The target is a DUF3052 domain-containing protein from Rhodospirillales. The site addressed here is mostly helical, with contributions from a loop and a strand, and the binder is a nanobody (VHH). All structures and binding effects described below are computed, and none has been measured.

Target sequence: MVCAVIDPPAGFKHGLQASTASEPELILAFASDRASLGRVAARALDLYGVGGRLWFAYPKKTGPVRSDLDRDHGWEPLTQAGLLPVTQVALDNTWSALRFRLREEVPTLTRKV

Starting nanobody: QVQLQESGGGLVQPGGSLRLSCAASGDISSFYFLGWYRQSPGKQRELVATITKGGFAYHVYSVKGRFTISRENAKNAWYLQMNSLKPEDTGVYYCHAYKGPRNQSWGQGTQVTVSS

Predicted starting complex, target first:
């Protein structure tokens, strides 16, 4: 699987092999707060291709890293670029991840606008 | 602080074209997102198109295929080419530059009116 991991925290174990390919099948981008999200989102979108899997990792409220990002707040750089959050998973005790998809790629919303 | 000024708006017939320009007072190459928004009377300001630092462009469904966002870092400017204009495209168009939640700028707006 061709993967890109953007700005992972020191010591984060993910088992993924990073690639320089222009359209990875999976992107996992780490954003510690709203201030950093714009940078990592722009980098991730520059790699993103239709059908790829785009995930943004952010700190859990219950974890040791304080953040002004949470599941429901701070994602304007992505939603303003036409992306919708569709799935959340926990990665570990510190990080959760949200998957984003382009509006056109979400079947139930393709024809509403 | 980067200041933004739109130009290129005006009155045009349906099917016509306009090119909006956003001129920035400083370097735009460091902004992660550059965009165009519009606001019709009685409605909320809404996204039209955005372009990233690396050139990824998104256009909302209602304008896809008709409008094209582009950027020109050397001139500290970006553009919205609007073709096949429709009356529903009428509104005030604002340019926007984003680097962070506390580091973003808006233009003052340019009127686009599509009417026979």
């Amino acid at each position: 699987m061709v993967c890109a991991v953007i700005d992972p925290p020191a010591g984060f174990k993910h088992g993924l092999q990073a690639s320089t390919a222009s359209e990875p099948e999976l992107i996992l981008a780490f954003a510690s707060d709203r201030a950093s999200l714009g940078r990592v989102a722009a980098r991730a979108l520059d790699l993103y291709g239709v059908g790829g899997r785009l995930w943004f990792a952010y700190p859990k409220k219950t974890g040791p890293v304080r953040s002004d990002l949470d599941r429901d707040h701070g994602w304007e750089p992505l939603t303003q670029a036409g992306l919708l959050p569709v799935t959340q998973v926990a990665l570990d005790n510190t990080w959760s991840a949200l998957r984003f998809r382009l509006r056109e790629e979400v079947p139930t919303l393709t024809r509403k606008v | 602080q980067v200041q933004l000024q739109e130009s290129g708006g005006g009155l045009v017939q349906p099917g016509g074209s306009l090119r909006l320009s956003c001129a920035a007072s400083g370097d735009i190459s460091s902004f992660y997102f550059l965009g165009w928004y519009r606001q019709s009377p009685g409605k909320q300001r809404e996204l039209v198109a955005t372009i990233t630092k690396g050139g990824f462009a998104y256009h909302v469904y209602s304008v896809k295929g008709r409008f094209t966002i582009s950027r020109e870092n050397a001139k500290n400017a970006w553009y919205l080419q609007m073709n096949s204009l429709k009356p529903e495209d009428t509104g005030v168009y604002y340019c926007h530059a984003y680097k962070g939640p506390r580091n973003q700028s808006w233009g003052q707006g340019t009127q686009v009116t599509v009417s026979s």

Numbering is sequential along each chain, with no antibody scheme applied. Initially, binder Tyr32 and Phe33 of CDR1 lie along the target helix that includes Gly38, Ala42 and Leu45. CDR2 meets target Leu45, Asp46 and Ala81, while CDR3 reaches target Arg34, Ala35 and Pro77. Each step modifies the running best and is compared with it.

Step 1, Thr50→Arg in CDR2, gives a large predicted loss. Thr50 rests against target Ala81, whereas the arginine variant cannot be placed reliably on the target. A long, charged side chain probably fits poorly against this small nonpolar residue.

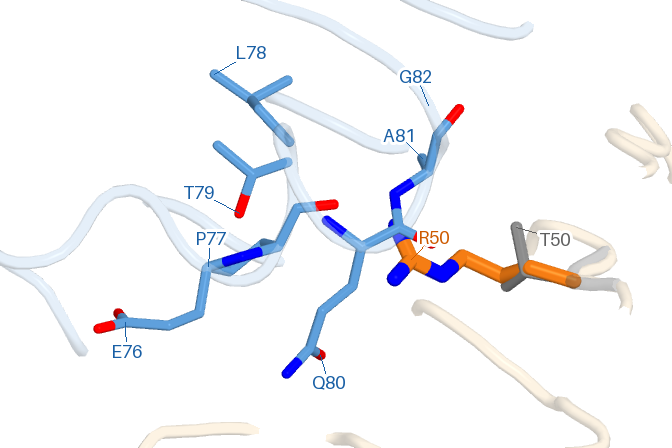
Thr50→Arg, overlaid on the earlier pose near target Gln80 and Ala81, with the old side chain gray, the new one orange and target residues blue. Only one of the repeated predictions is pictured each time, with dashes for its possible hydrogen bonds; some don't hold up in repeat predictions, and the text doesn't count them.

Step 2, Tyr32→Phe in CDR1, scores far below the running best. Tyr32 lies against target Gly38 and Arg39, and with phenylalanine the binding mode becomes uncertain. Only the hydroxyl is removed, which suggests that it matters, although no hydrogen bond is identified to explain why.

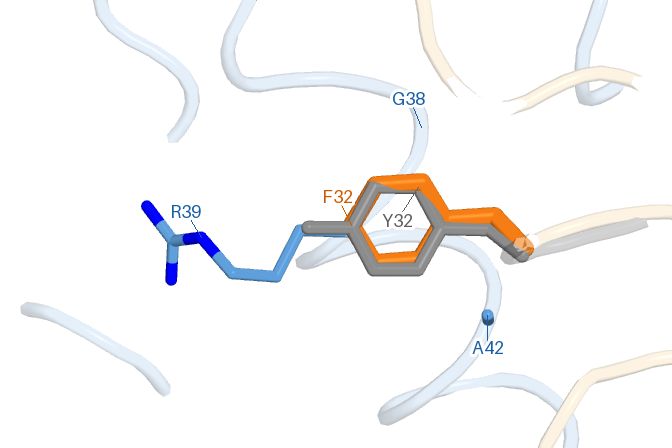
Tyr32→Phe on the earlier pose, beside target Gly38, Arg39 and Ala42.

Step 3 combines Phe56→Leu in CDR2 with His96→Pro in CDR3 and is expected to reduce affinity sharply. Phe56 contacts target Leu45 and hydrogen-bonds through its backbone to target Asp46, while His96 only grazes target Gln80. The variant yields no dependable complex. Loss of aromatic surface or backbone distortion by proline could be responsible.

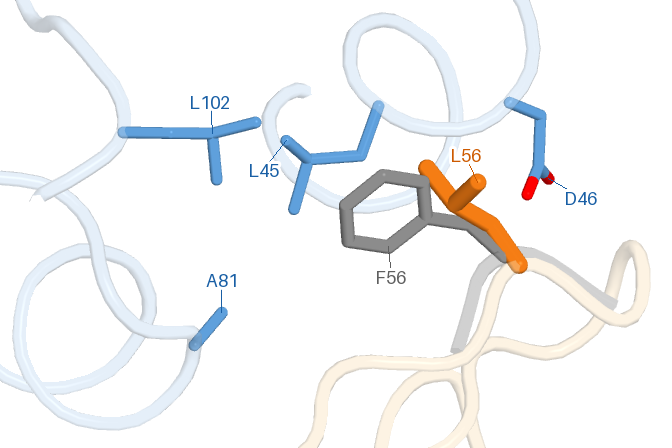
Phe56→Leu on the earlier pose, with target Leu45, Asp46, Ala81 and Leu102.

Step 4, Arg102→Leu in CDR3, produces a better predicted binder and is carried forward. Neither residue at binder position 102 touches the target consistently, and framework Tyr61 loses its contact with target Val113. The contacts do not explain the gain, which may arise indirectly through loop shape or charge.

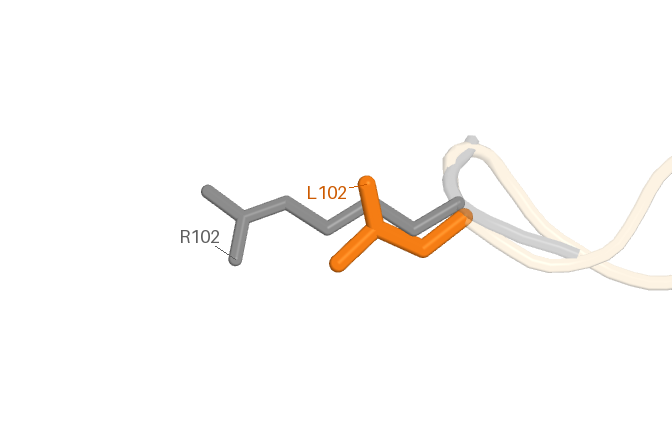
Arg102→Leu in the binder, with no target residue near enough to be drawn.

In step 5, Phe33→Tyr in CDR1 and Phe56→Leu together give a much poorer predicted binder. Phe33 occupies a nonpolar patch formed by target Gly38, Ala41, Ala42, Leu45 and Pro77, and Phe56 also covers Leu45. No convincing arrangement is found for the variant. Burying a hydroxyl in that patch may be costly, but Leu56 is shared with step 3, and neither change is isolated.

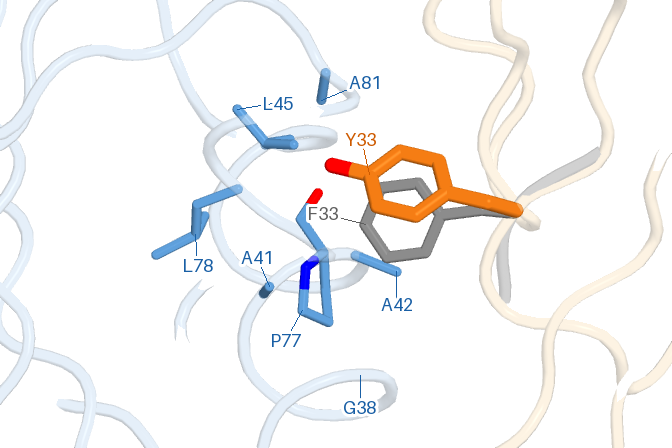
Phe33→Tyr on the earlier pose, among target Gly38, Ala41, Ala42, Leu45 and Pro77.

Step 6, Gly54→Arg in CDR2, is expected to reduce affinity greatly. The Gly54 backbone hydrogen-bonds to target Asp46, and with arginine the nanobody has no well-defined position. Although a nearby carboxylate might seem to invite a positive charge, the loop may need the small size or backbone freedom of glycine.

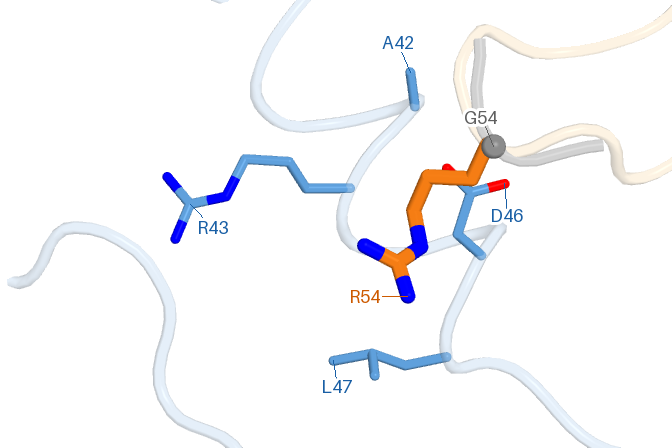
Gly54→Arg on the earlier pose, near target Ala42, Arg43 and Asp46.

Step 7, Thr52→Ala in CDR2, brings a large predicted loss. Thr52 touches target Ala42 and Leu45 and hydrogen-bonds to Asp46, whereas alanine keeps no stable contact. The binder shifts, its Phe33 leaves target Gly38 and Ala42, and its Gly54 loses the bond to Asp46. Threonine, offering both a methyl and a hydroxyl, appears to anchor the loop where nonpolar surface meets an acid.

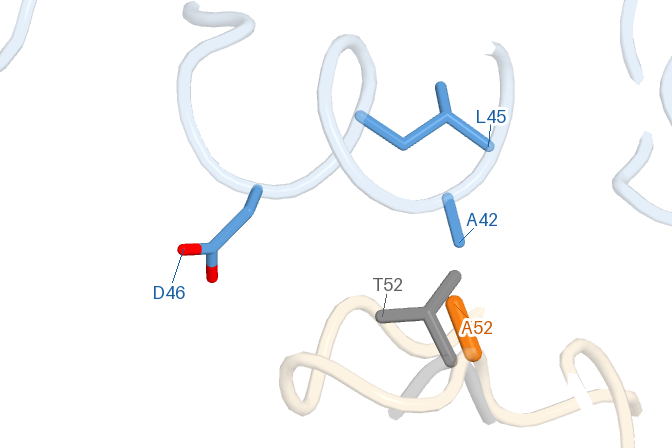
Thr52→Ala beside target Ala42, Leu45 and Asp46.

With Pro101→Arg in CDR3, step 8 scores far below the running best. Pro101 sits against target Arg34 and Ala35, and the variant cannot be positioned with confidence. Repulsion from Arg34 is a plausible cause, as is loss of the rigidity that proline lends the loop.

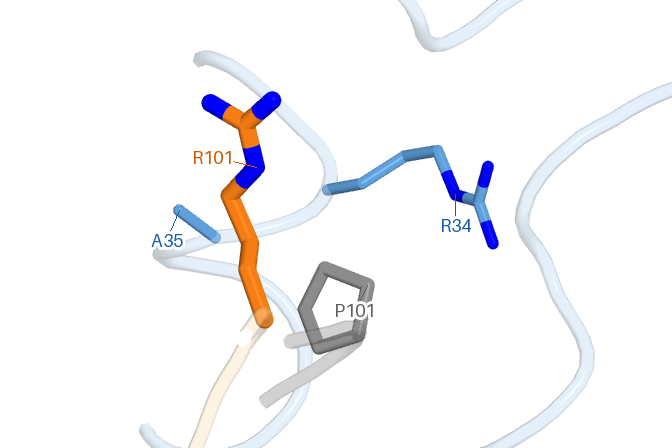
Pro101→Arg on the earlier pose, facing target Arg34 and Ala35.

Step 9, Tyr58→Asn in CDR2, is expected to enhance affinity greatly, and Asn58 joins Leu102 in the running best. Tyrosine leans on target Ala81 and Gly82, whereas the shorter asparagine hydrogen-bonds to the Ala81 backbone. Framework Tyr37 gains a bond to the backbone of target Gln80, and binder Phe56 reaches target Tyr48, although binder Phe33 gives up target Gly38, Ala42 and Pro77. The smaller polar residue may let the nanobody settle against accessible backbone groups at the end of this helix.

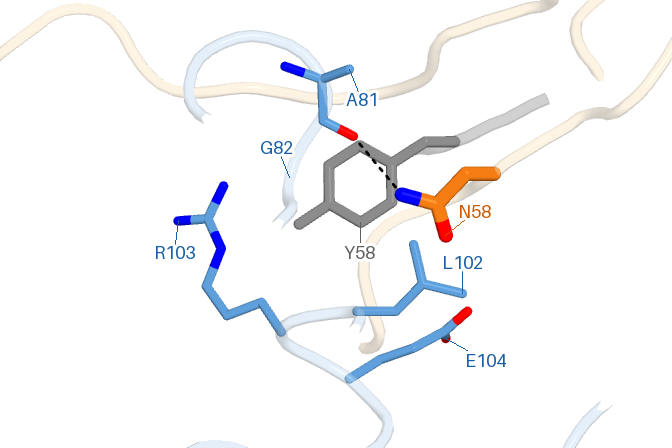
Tyr58→Asn with target Ala81, Gly82, Leu102 and Glu104.

The step 10 variant, carrying Phe33→Leu and the CDR3 change Tyr98→Leu, is expected to be a much weaker binder. Phe33 now contacts target Ala41, Leu45 and Ala81, and Tyr98 covers target Pro77. With both rings replaced, no reliable binding mode emerges. Leucine may offer too little flat surface here, but the loss cannot be assigned to either position.

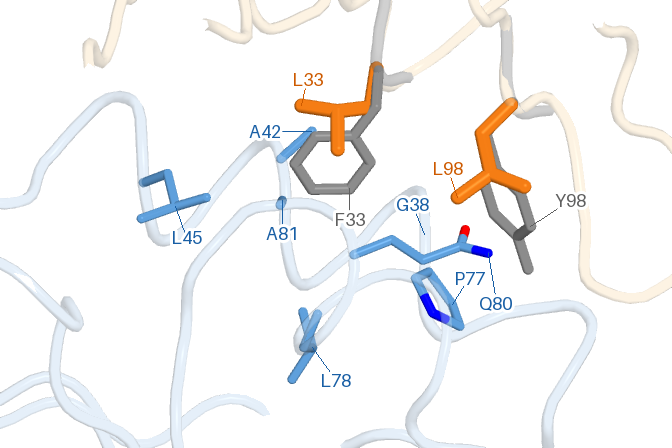
Phe33→Leu and Tyr98→Leu on the earlier pose, near target Leu45, Pro77 and Ala81.

Step 11 pairs Asn58→Ile with Pro101→Trp and gives a poorer predicted binder. Isoleucine trades the hydrogen bond to target Ala81 for nonpolar contact with target Leu102. Tryptophan retains target Arg34 but not Ala35, and binder Thr52 separates from target Ala42. The added hydrophobic bulk apparently fails to repay the lost interactions, though each change's share is unknown.

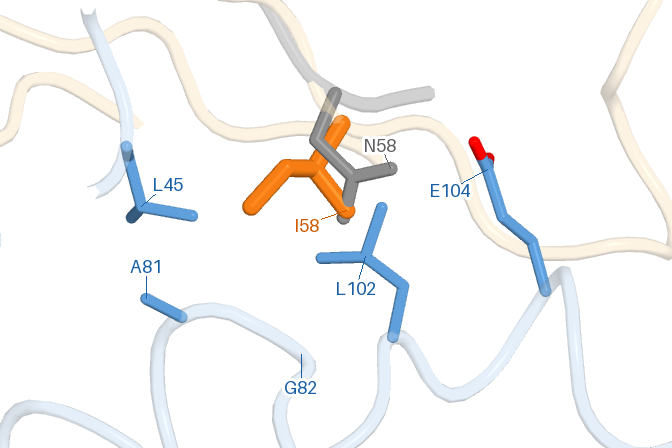
Asn58→Ile with target Ala81, Gly82 and Leu102.

A large predicted loss follows Pro101→Lys in step 12. The proline's fit against target Arg34 and Ala35 gives way to an uncertain complex, as it does with arginine. Since the tryptophan-containing variant keeps a defined interface, positive charge near Arg34 seems more damaging than removal of proline as such.

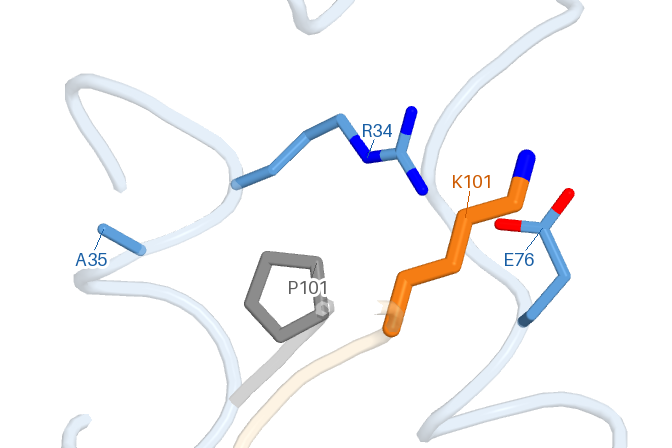
Pro101→Lys on the earlier pose, with target Arg34, Ala35 and Glu76.

Step 13, Gly55→Thr in CDR2, scores far below the running best. Gly55 makes only marginal contact with target Asp46, and the variant has no trustworthy placement. The contacts say little about why; a β-branched residue may strain the turn in this particular sequence context.

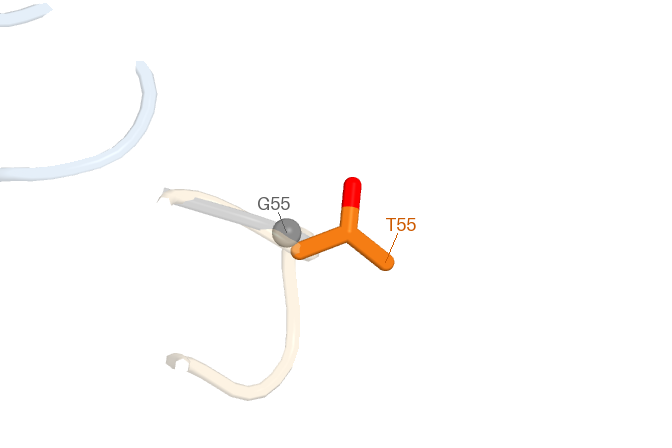
Gly55→Thr on the earlier pose, with no target residue close enough to appear.

Step 14, Ser30→Thr in CDR1, leaves predicted binding essentially unchanged and is not retained. Neither side chain has a persistent partner on the target, so the extra methyl group presumably has little to act on.

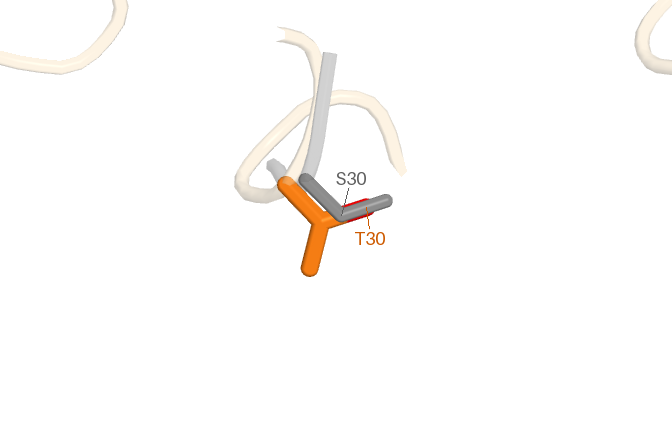
Ser30→Thr, with no target residue within drawing range.

Step 15 introduces Thr52→Val and Phe56→Lys, which together are expected to reduce affinity. Valine touches target Ala42, Leu45 and Asp46 but lacks the hydroxyl that bonds to Asp46. Lys56 gives up the ring's packing against target Leu45 and Tyr48, instead contacting Asp46, bonding to it through its own backbone and hydrogen-bonding to the Tyr48 backbone. Elsewhere, binder Gly54 and Asn58 lose their hydrogen bonds, and binder Pro101 leaves target Ala35. The new polar contacts seem not to compensate, and either change could be responsible.

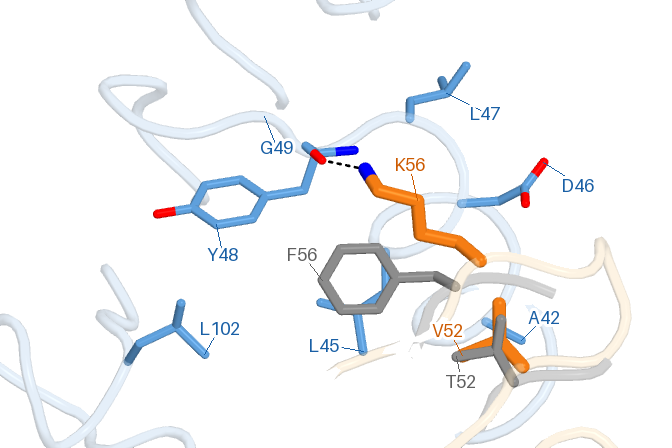
Thr52→Val and Phe56→Lys with target Ala42, Leu45, Asp46 and Tyr48.

Step 16 combines Thr50→Ile with Gly55→Thr for a predicted gain, and both are carried forward. Ile50 keeps the contact with target Ala81 using a more hydrophobic side chain. Where glycine only brushes target Asp46, Thr55 bonds to it through its own backbone and also engages the Asp46 backbone. Binder Phe33 regains target Gly38 and Ala42, and binder Phe56 recovers its backbone bond to Asp46. In exchange, binder Thr52 and Phe56 leave target Leu45 and Tyr48, respectively, and binder Gly54 loses its bond to Asp46. Because Gly55→Thr alone gives a large predicted loss on the same background, Ile50 appears to make it acceptable, perhaps by adjusting how CDR2 sits. Ile50 is not tested alone, so any benefit from Thr55 itself remains uncertain.

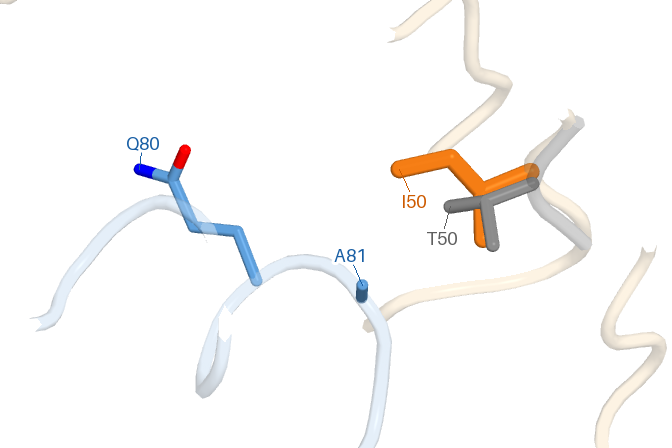
Thr50→Ile beside target Gln80 and Ala81.

The best design overall is that of step 16, which carries Thr50→Ile, Gly55→Thr, Tyr58→Asn and Arg102→Leu. It is expected to be a much stronger binder than the starting nanobody, and its interface is predicted with confidence.

Final nanobody: QVQLQESGGGLVQPGGSLRLSCAASGDISSFYFLGWYRQSPGKQRELVAIITKGTFANHVYSVKGRFTISRENAKNAWYLQMNSLKPEDTGVYYCHAYKGPLNQSWGQGTQVTVSS

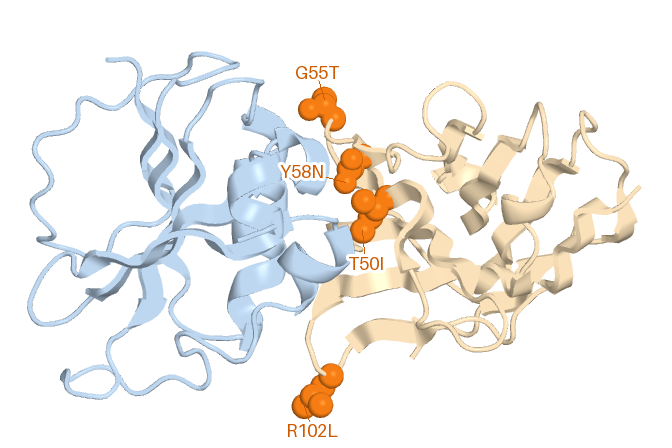
The whole final complex, with the target pale blue, the binder pale orange and side chains that differ from the start as orange spheres.

Taken together, the predictions favor a binder that covers the target's nonpolar helical surface and places hydrogen bonds around it. Binder Phe33 lies over target Gly38, Ala41, Ala42, Leu45 and Ala81, flanked by binder Tyr32 near target Arg39, binder Phe56 on target Leu45 and Leu102, and binder Tyr98 on target Pro77. Keeping these aromatic residues is favored, although only Tyr32 is changed in isolation. Target Asp46 is the main polar anchor, served by the hydroxyl of binder Thr52 and by the CDR2 backbone at positions 55 and 56, with glycine preferred at 54. Around target Gln80 and Ala81, the predictions favor a short polar Asn58 and framework Tyr37 as partners for the target backbone, with binder Leu47 and Ile50 supplying nonpolar contact. Compact, neutral Pro101 in the binder suits target Arg34 and Ala35, and leucine is preferred to arginine at binder position 102 for reasons the contacts do not reveal.

The predictions disfavor arginine at binder positions 50 and 54, arginine or lysine at 101, removal of the hydroxyl at 32 or 52, and threonine at 55 without the accompanying Ile50.